The starting design is a 75-residue helical minibinder directed at a DUF2147 domain-containing protein from Alphaproteobacteria.

Starting binder: GLLSEEEIEELVEELKERFKELIREGREEGYREGVEYMSELLQKLVDEGKIEPFELFALFLEAKRRAMEELEAEQ

Target: MLAQDKSTLAGNWTADLRPEPQAPAYPKAMTLAVAADGTLTGRFYEHEIERGRVGATNGRPCFAFRTQDGTGPYHSSGCLIGDRIEGQTWSEGRNFILMWTATRNVLPK

Structure prediction before any mutation:
Amino acid sequence: MLAQDKSTLAGNWTADLRPEPQAPAYPKAMTLAVAADGTLTGRFYEHEIERGRVGATNGRPCFAFRTQDGTGPYHSSGCLIGDRIEGQTWSEGRNFILMWTATRNVLPK
Amino acid sequence: GLLSEEEIEELVEELKERFKELIREGREEGYREGVEYMSELLQKLVDEGKIEPFELFALFLEAKRRAMEELEAEQ
């Protein structure tokens, strides 16, 4: 089987940021662009991605990046698993971790 | 504008008590309905600019964490 390429993460995604499985879906946009040097840029949950990186250790594309709002920085990371992203967002200052999944947007016809 | 620290603490305490009620009742459908209500309340506060977007998750998770700790201490 071929290892997945770092550029596979590029594109438009919908992340479900529901705080727990029993909560209603909380779909938010995530747009990822991957440069040849592994720099990751884009937007997540209406905020600009900062200091983003893509790696593919073990043949699976994974990423990490930062976003900020008025309450401080939030750090996100995740990996492409099959056709979905399994990710998490960590806030040290607010003392939480949020697990989420993302699916790739279907292009309009 | 944004809620004060005191208003945030009051909100978290209210959400905590609601989590405790839902967990004590132990009904799956009641819990889901209660969580839906709390999620909508928090989203409304985000929409009104009273809390920052990521605060929605922080407050939800903190309230639940406090509720679980209190319920465990009661056993």
């Amino acid at each position: 089987m071929l290892a997945q390429d770092k550029s596979t993460l590029a594109g438009n995604w919908t992340a479900d940021l529901r705080p727990e499985p029993q909560a209603p879906a909380y779909p938010k946009a995530m747009t990822l662009a991957v440069a040849a040097d592994g720099t990751l840029t884009g937007r997540f949950y209406e905020h600009e991605i900062e200091r983003g990186r893509v790696g593919a250790t073990n043949g699976r594309p994974c990423f990490a990046f930062r976003t900020q709002d008025g309450t401080g920085p939030y750090h996100s990371s995740g990996c492409l698993i099959g056709d979905r992203i399994e990710g998490q967002t960590w806030s040290e200052g607010r003392n939480f971790i949020l697990m989420w999944t993302a699916t790739r947007n279907v292009l309009p016809k | 504008g944004l809620l004060s620290e005191e208003e945030i603490e009051e909100l978290v305490e209210e959400l905590k008590e609601r989590f405790k009620e839902l967990i004590r009742e132990g009904r799956e459908e009641g819990y889901r309905e209660g969580v839906e209500y709390m999620s909508e309340l928090l989203q409304k506060l985000v929409d009104e600019g009273k809390i920052e977007p990521f605060e929605l998750f922080a407050l939800f998770l903190e309230a639940k964490r406090r509720a679980m700790e209190e319920l465990e201490a009661e056993q």

All structures and binding changes described here come from computation, with nothing measured in the lab.

Helix 3 of the binder supplies most of the interface. Its F54, F57, A58 and L61 lie along a largely aromatic target surface that includes F44, Y45, Y74 and F96, while its F60 and K64 meet the target loop carrying P19 and E20. Helix 2 follows that loop from E20 to Y26. Each mutant is made from the reference, meaning the best design so far, and compared with it.

## Mutant 1: A58L

Would A58L disrupt binding to the target?

Result: Yes, predicted binding is severely disrupted. The binder's A58, on helix 3, sits against target R94 and F96, and with leucine there the binder cannot be placed reliably. The likely reason is that this spot has room for little more than a methyl group.

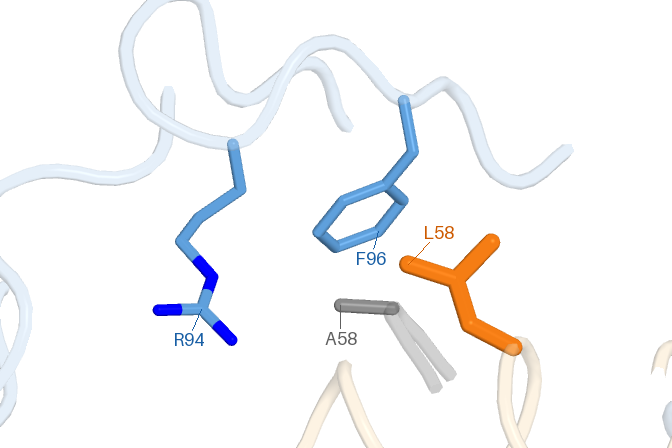
A58L beside target R94 and F96, with the old side chain in gray, the new one in orange and target residues in blue. Only one of the repeated predictions is pictured each time, with dashes for its possible hydrogen bonds; the discussion ignores those that don't recur across predictions.

## Mutant 2: S39F, F60I, K64S

Is a mutant with S39F, F60I and K64S likely to gain or lose affinity?

Result: It is predicted to lose a great deal. In the reference, binder S39 touches target P24, F60 lies against target P19 and E20, and K64 forms a salt bridge with that glutamate. No dependable complex emerges for the mutant. Crowding at 39, removal of the ring and loss of the charge could each contribute.

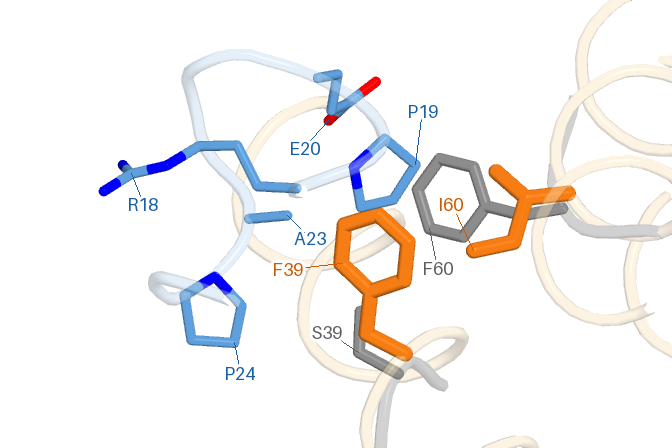
S39F and F60I near target P19, E20 and P24, with the mutant laid onto the earlier design's pose.

## Mutant 3: V35K, A58Y, L59E

Is this binder improved by V35K, A58Y and L59E?

Result: It appears not; predicted binding is far worse. The mutations put charges at binder V35, which touches target E20 and A23, and at L59, which grazes target R94. The mutant's placement is uncertain. Tyrosine at 58 may repeat the crowding suspected for leucine, though its effect is not isolated.

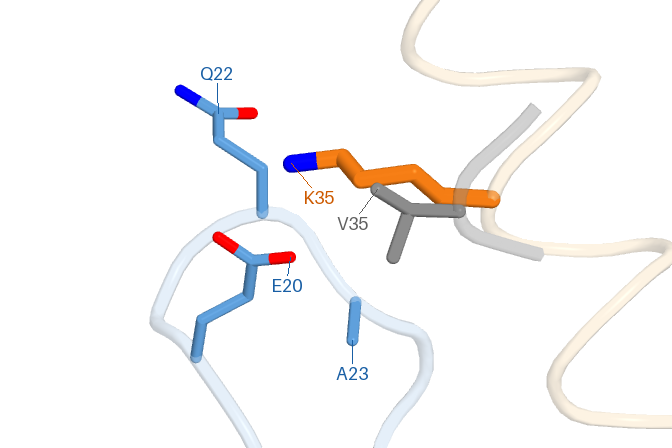
V35K beside target E20, Q22 and A23.

## Mutant 4: R32K

How is the thermodynamic favourability of binding affected by R32K?

Result: It is essentially unaffected in the prediction. On helix 2, binder R32 only brushes target Q22, and lysine settles against it more fully. Exchanging one long, positive side chain for another at the rim seems to matter little, and the starting design remains the reference.

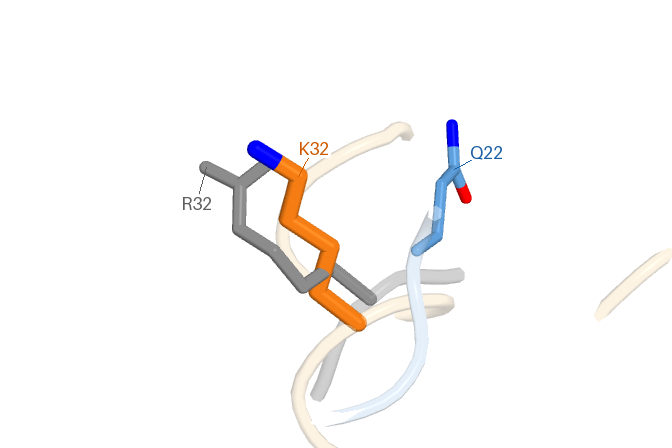
R32K beside target Q22.

## Mutant 5: F60V, L61F, K64H

Would F60V, L61F and K64H together disrupt binding?

Result: Yes, modelled binding is badly disrupted. All three lie on helix 3, where F60 meets target P19 and E20, L61 meets target F96, and K64 pairs with target E20. Valine offers less surface than phenylalanine, and histidine is a short, mostly neutral substitute for lysine. With no trustworthy structure for the mutant, the loss cannot be assigned to one mutation.

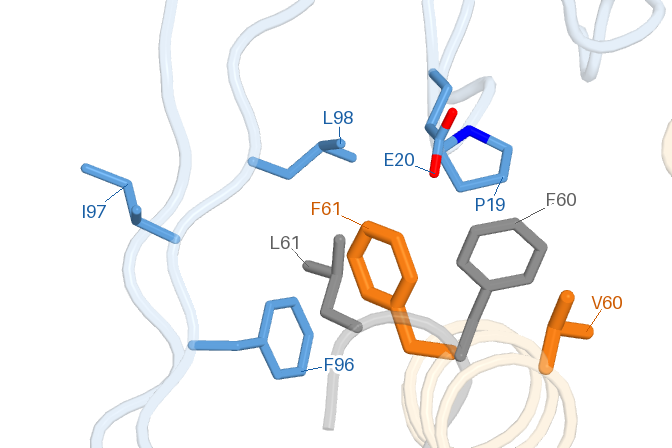
L61F and F60V near target P19, E20, F96 and L98.

## Mutant 6: L61F

Is the mutant with L61F alone likely to gain or lose affinity?

Result: A large gain is predicted. Binder L61 touches only target F96, whereas phenylalanine also reaches P19 and L98. The broader ring probably fills a hydrophobic space between the target's loop and strand.

Elsewhere, binder F54 gains packing against target H47, T67 and D69, while Q43 loses its hydrogen bond to target Y26 and E55 its salt bridge to target R94. L61F is carried into the new reference. This result also points to F60V, K64H or both as the trouble in mutant 5.

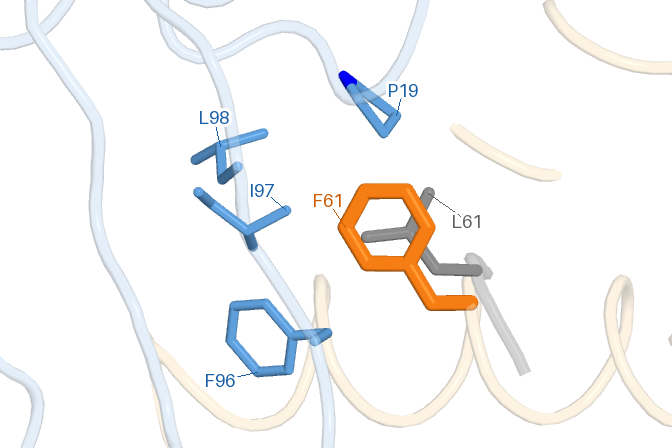
L61F among target P19, F96, I97 and L98.

## Mutant 7: Q43R, F54W, F60Y

Is the binder improved by Q43R, F54W and F60Y?

Result: It appears not; computed binding worsens sharply. In the reference, binder Q43 rests on target Y26, F54 nestles among target residues including F44, Y45 and Y74, and F60 covers target P19 and E20. Every replacement is larger, but the mutant has no reliable bound arrangement, so contacts cannot explain the loss.

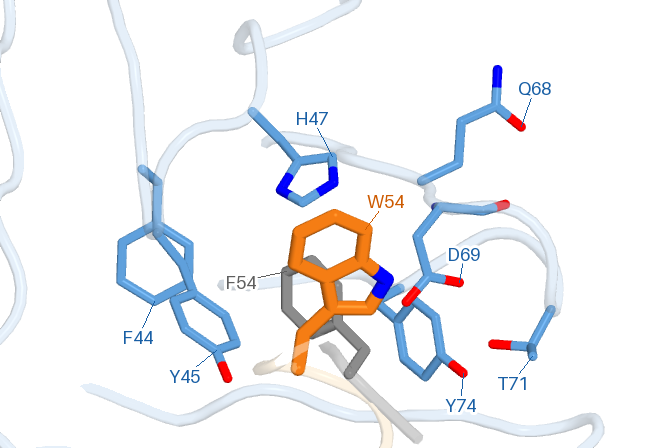
F54W near target F44, Y45, D69 and Y74, with the mutant laid onto the earlier design's pose.

## Mutant 8: Q43R

How does Q43R alone affect the thermodynamic favourability of binding?

Result: It goes down steeply in the prediction. The binder adopts a different pose, in which residue 43 of helix 2 leaves target Y26 and hydrogen-bonds to target N95 and the backbone of E92. In this sequence background, arginine seems to favour another arrangement whose new bonds do not make up for leaving the original one.

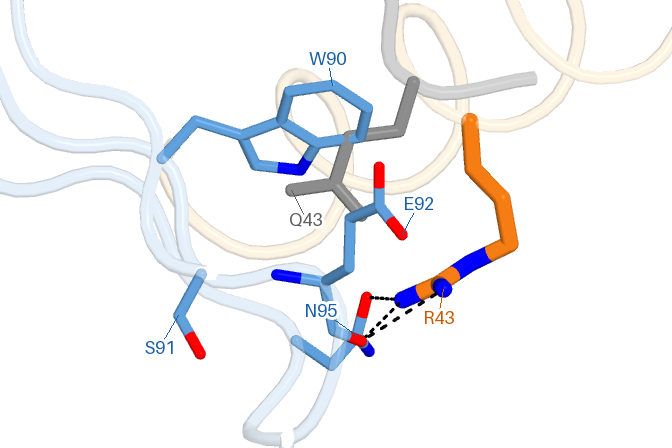
Q43R near target E92 and N95, with the old binder laid onto the new pose.

## Mutant 9: E28R, E36D, E52D

Would E28R, E36D and E52D disrupt binding to the target?

Result: Yes, predicted binding is much weaker. Binder residue 28 gives up a marginal contact with target Q22, D36 still touches target P24, and D52 keeps a negative charge near target D69. Binder Q43 and E55 regain their polar contacts, but packing is lost between V35 and target E20, S39 and target P24, and F54 and target H47. That looser fit may outweigh the recovered bonds.

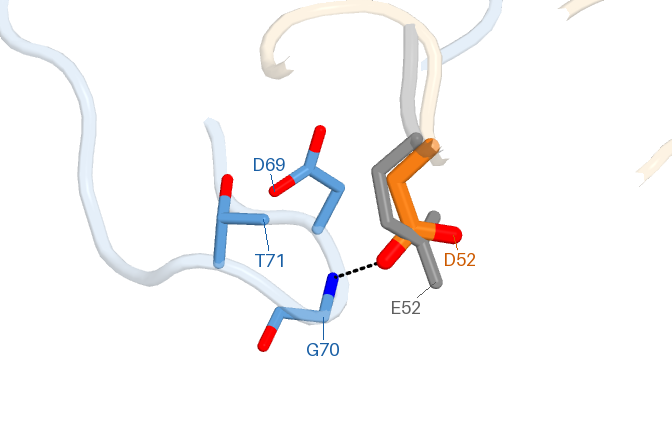
E52D beside target D69, G70 and T71.

## Mutant 10: P53N, F54A, R65S

Is affinity likely to rise or fall with P53N, F54A and R65S?

Result: It is expected to fall a long way. Alanine at binder position 54 touches target T71, Y74 and F96 but loses the ring's contacts with F44, Y45 and their neighbours. Binder N53 hydrogen-bonds to target H47 while losing proline's backbone bond to target Y45, and R65S removes a bond to the backbone of target N95. Emptying the aromatic pocket is a plausible cause, though any of the three could contribute.

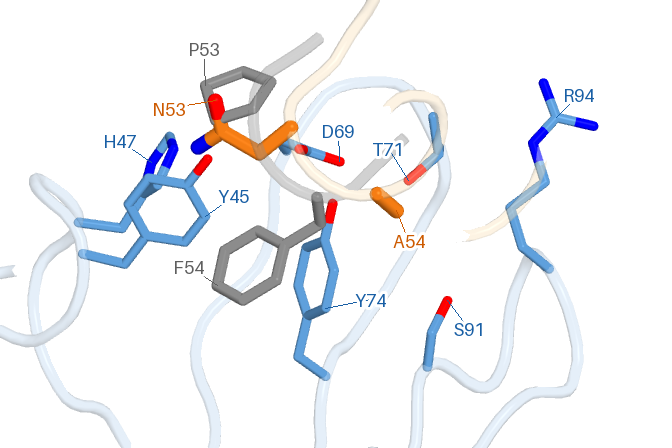
F54A and P53N near target Y45, H47, T71 and Y74.

## Mutant 11: E36F

Is this binder improved by E36F?

Result: It appears not; modelled binding is far poorer. Both glutamate and phenylalanine at this helix 2 position lie against target P24, so the contacts leave the loss unexplained. The added hydrophobic bulk finds no new partner.

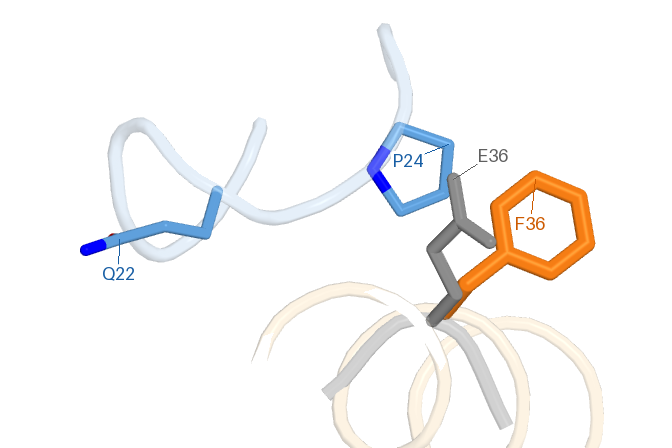
E36F beside target Q22 and P24.

## Mutant 12: E36K, E52S, P53L

How is the favourability of binding affected by E36K, E52S and P53L?

Result: It is predicted to go down. Serine at binder loop position 52 replaces a like-charge approach to target D69 with a hydrogen bond, and K36 still touches target P24. However, P53L loses the backbone bond to target Y45, and binder F54 shifts from target Y45, H47 and T67 toward T89 and F96. Disturbing the start of helix 3 may cost more than the charge relief returns, and the charge reversal at 36 may also count.

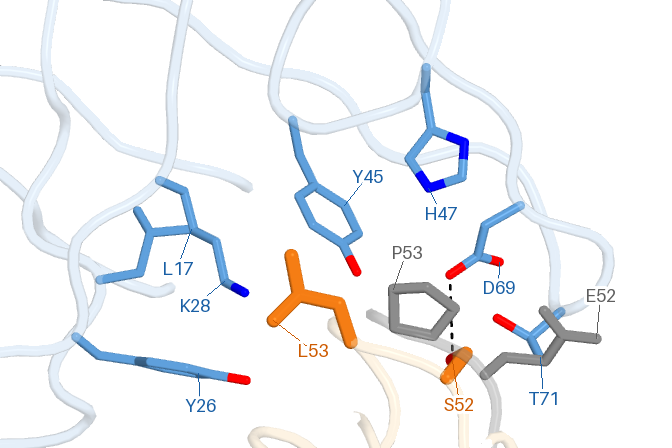
P53L and E52S near target Y26, Y45, H47 and D69.

## Mutant 13: V35R, E52R, F54I

Would V35R, E52R and F54I disrupt binding?

Result: Yes, a major disruption is predicted, with no convincing placement of the binder. Arginine at 52 could in principle complement target D69. It comes, however, with loss of the aromatic ring at 54 and a long, charged side chain at 35, where valine lay against target E20 and A23. Their separate effects are unknown.

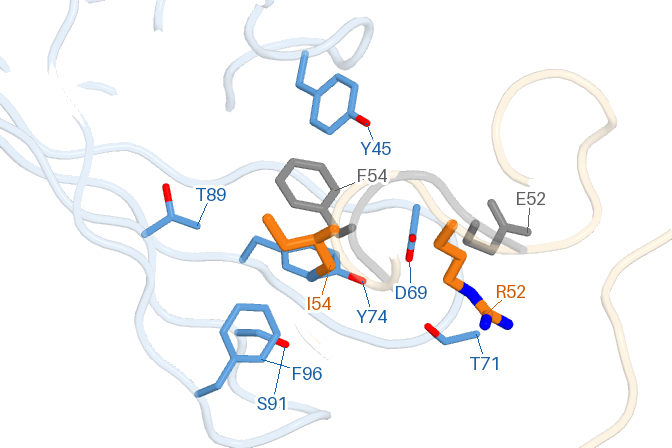
F54I and E52R near target Y45, D69, T71 and Y74.

## Mutant 14: F60Y

Is the F60Y mutant likely to gain or lose affinity?

Result: It is predicted to gain. Tyrosine keeps this helix 3 ring against target P19 and E20 and adds a hydrogen bond to E20. A hydroxyl donor suits the neighbouring glutamate, and gaining that bond without sacrificing packing probably explains the improvement. F60Y joins L61F in the reference.

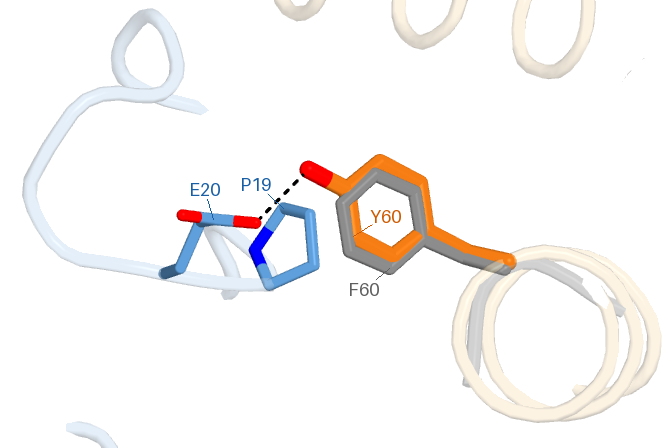
F60Y beside target P19 and E20.

## Mutant 15: Q43R, E52P, F54W

Is the binder improved by Q43R, E52P and F54W?

Result: It appears so; computed binding improves. Binder W54 keeps the backbone bond to target D69 and the packing against F44, Y45 and Y74, while trading target H47 and T67 for T89, F96 and L98. Binder P52 rests on target T71 and removes the negative charge near D69. Binder R43 stays against target Y26 and hydrogen-bonds to the backbone of P24 and A25.

All three enter the reference, and none can take sole credit. Still, this sequence differs from mutant 7 only by E52P, so proline makes the difference in that setting, perhaps by relieving repulsion or stiffening the loop before helix 3.

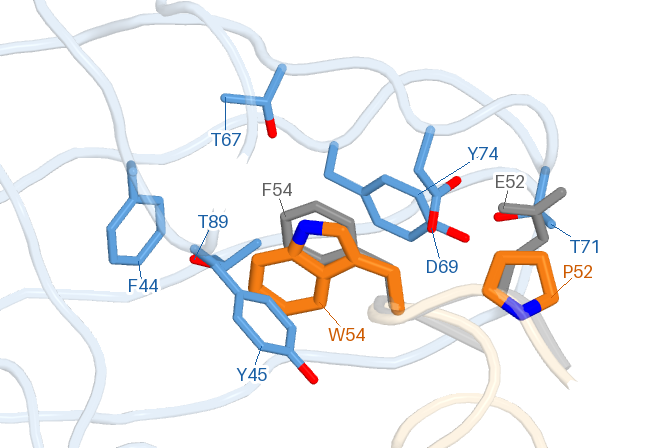
F54W and E52P near target F44, Y45, D69, T71, Y74 and T89.

## Mutant 16: V35L

What does V35L do to the thermodynamic favourability of binding?

Result: It stays about the same in the prediction. Binder V35 now touches only target A23, and leucine extends to E20 and Q22 as well. Extra hydrocarbon against these polar loop residues apparently adds little, and the reference keeps valine.

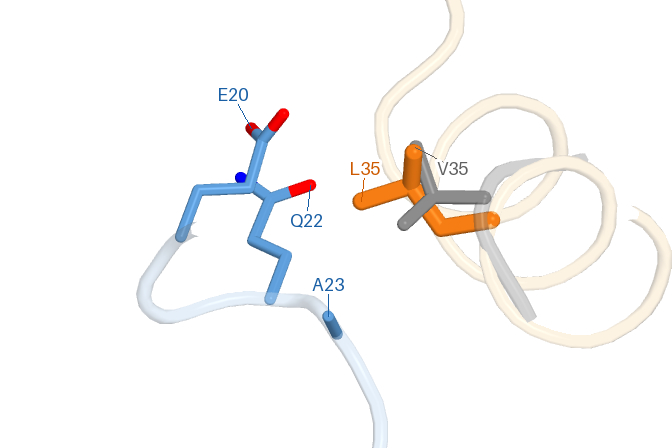
V35L beside target E20, Q22 and A23.

## Mutant 17: Y31F, A58K, L59F

Would Y31F, A58K and L59F disrupt binding to the target?

Result: Yes, predicted binding suffers greatly. Y31F removes a hydrogen bond to target E20. Binder K58 loses alanine's contact with target F96 and brings a positive charge toward target R94, while F59 finds no lasting partner. Binder W54 also loses its backbone bond to target D69. Both the missing hydroxyl and crowding at 58 are plausible causes, and the reference is unchanged.

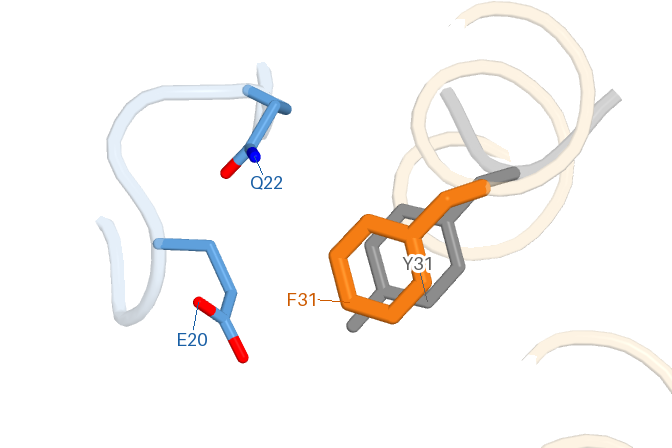
Y31F beside target E20 and Q22.

## What does this target want from a binder?

The best design is mutant 15, which carries Q43R, E52P, F54W, F60Y and L61F. Its interface is modelled with confidence, and it is predicted to bind far better than the starting design.

Final binder: GLLSEEEIEELVEELKERFKELIREGREEGYREGVEYMSELLRKLVDEGKIPPWELFALYFEAKRRAMEELEAEQ

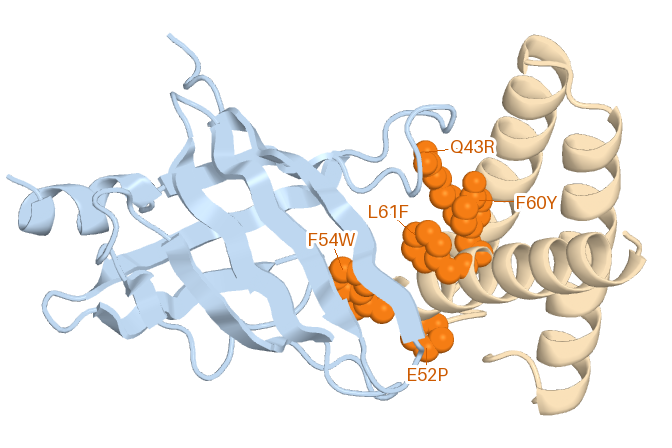
The whole final complex, with the target in pale blue, the binder in pale orange and side chains that differ from the start as orange spheres.

The predictions favour an aromatic face on helix 3, with binder positions 54, 57 and 61 covering the target surface around Y45, F96 and L98. Phenylalanine at 61 has the clearest support. Position 54 takes phenylalanine, or tryptophan when proline occupies 52, while the case for F57 rests on its contacts alone. Among these rings, position 58 is best left as alanine, since every mutant with a larger residue there fares far worse.

Around this core, the predictions favour polar partners for target E20, supplied by binder Y31, Y60 and K64, although only the benefit of Y60 is isolated. They also favour prolines at binder positions 52 and 53, which keep negative charge away from target D69 and retain the backbone bond to target Y45.

They disfavour mutants that strip the ring from binder position 54 or 60, replace K64 or alter E36, though most of that evidence comes from combined mutations. Conservative changes at 32 and 35 offer little. Arginine at 43 depends on context: it is predicted to be harmful as a single mutation, yet belongs to the best design alongside P52, W54 and Y60.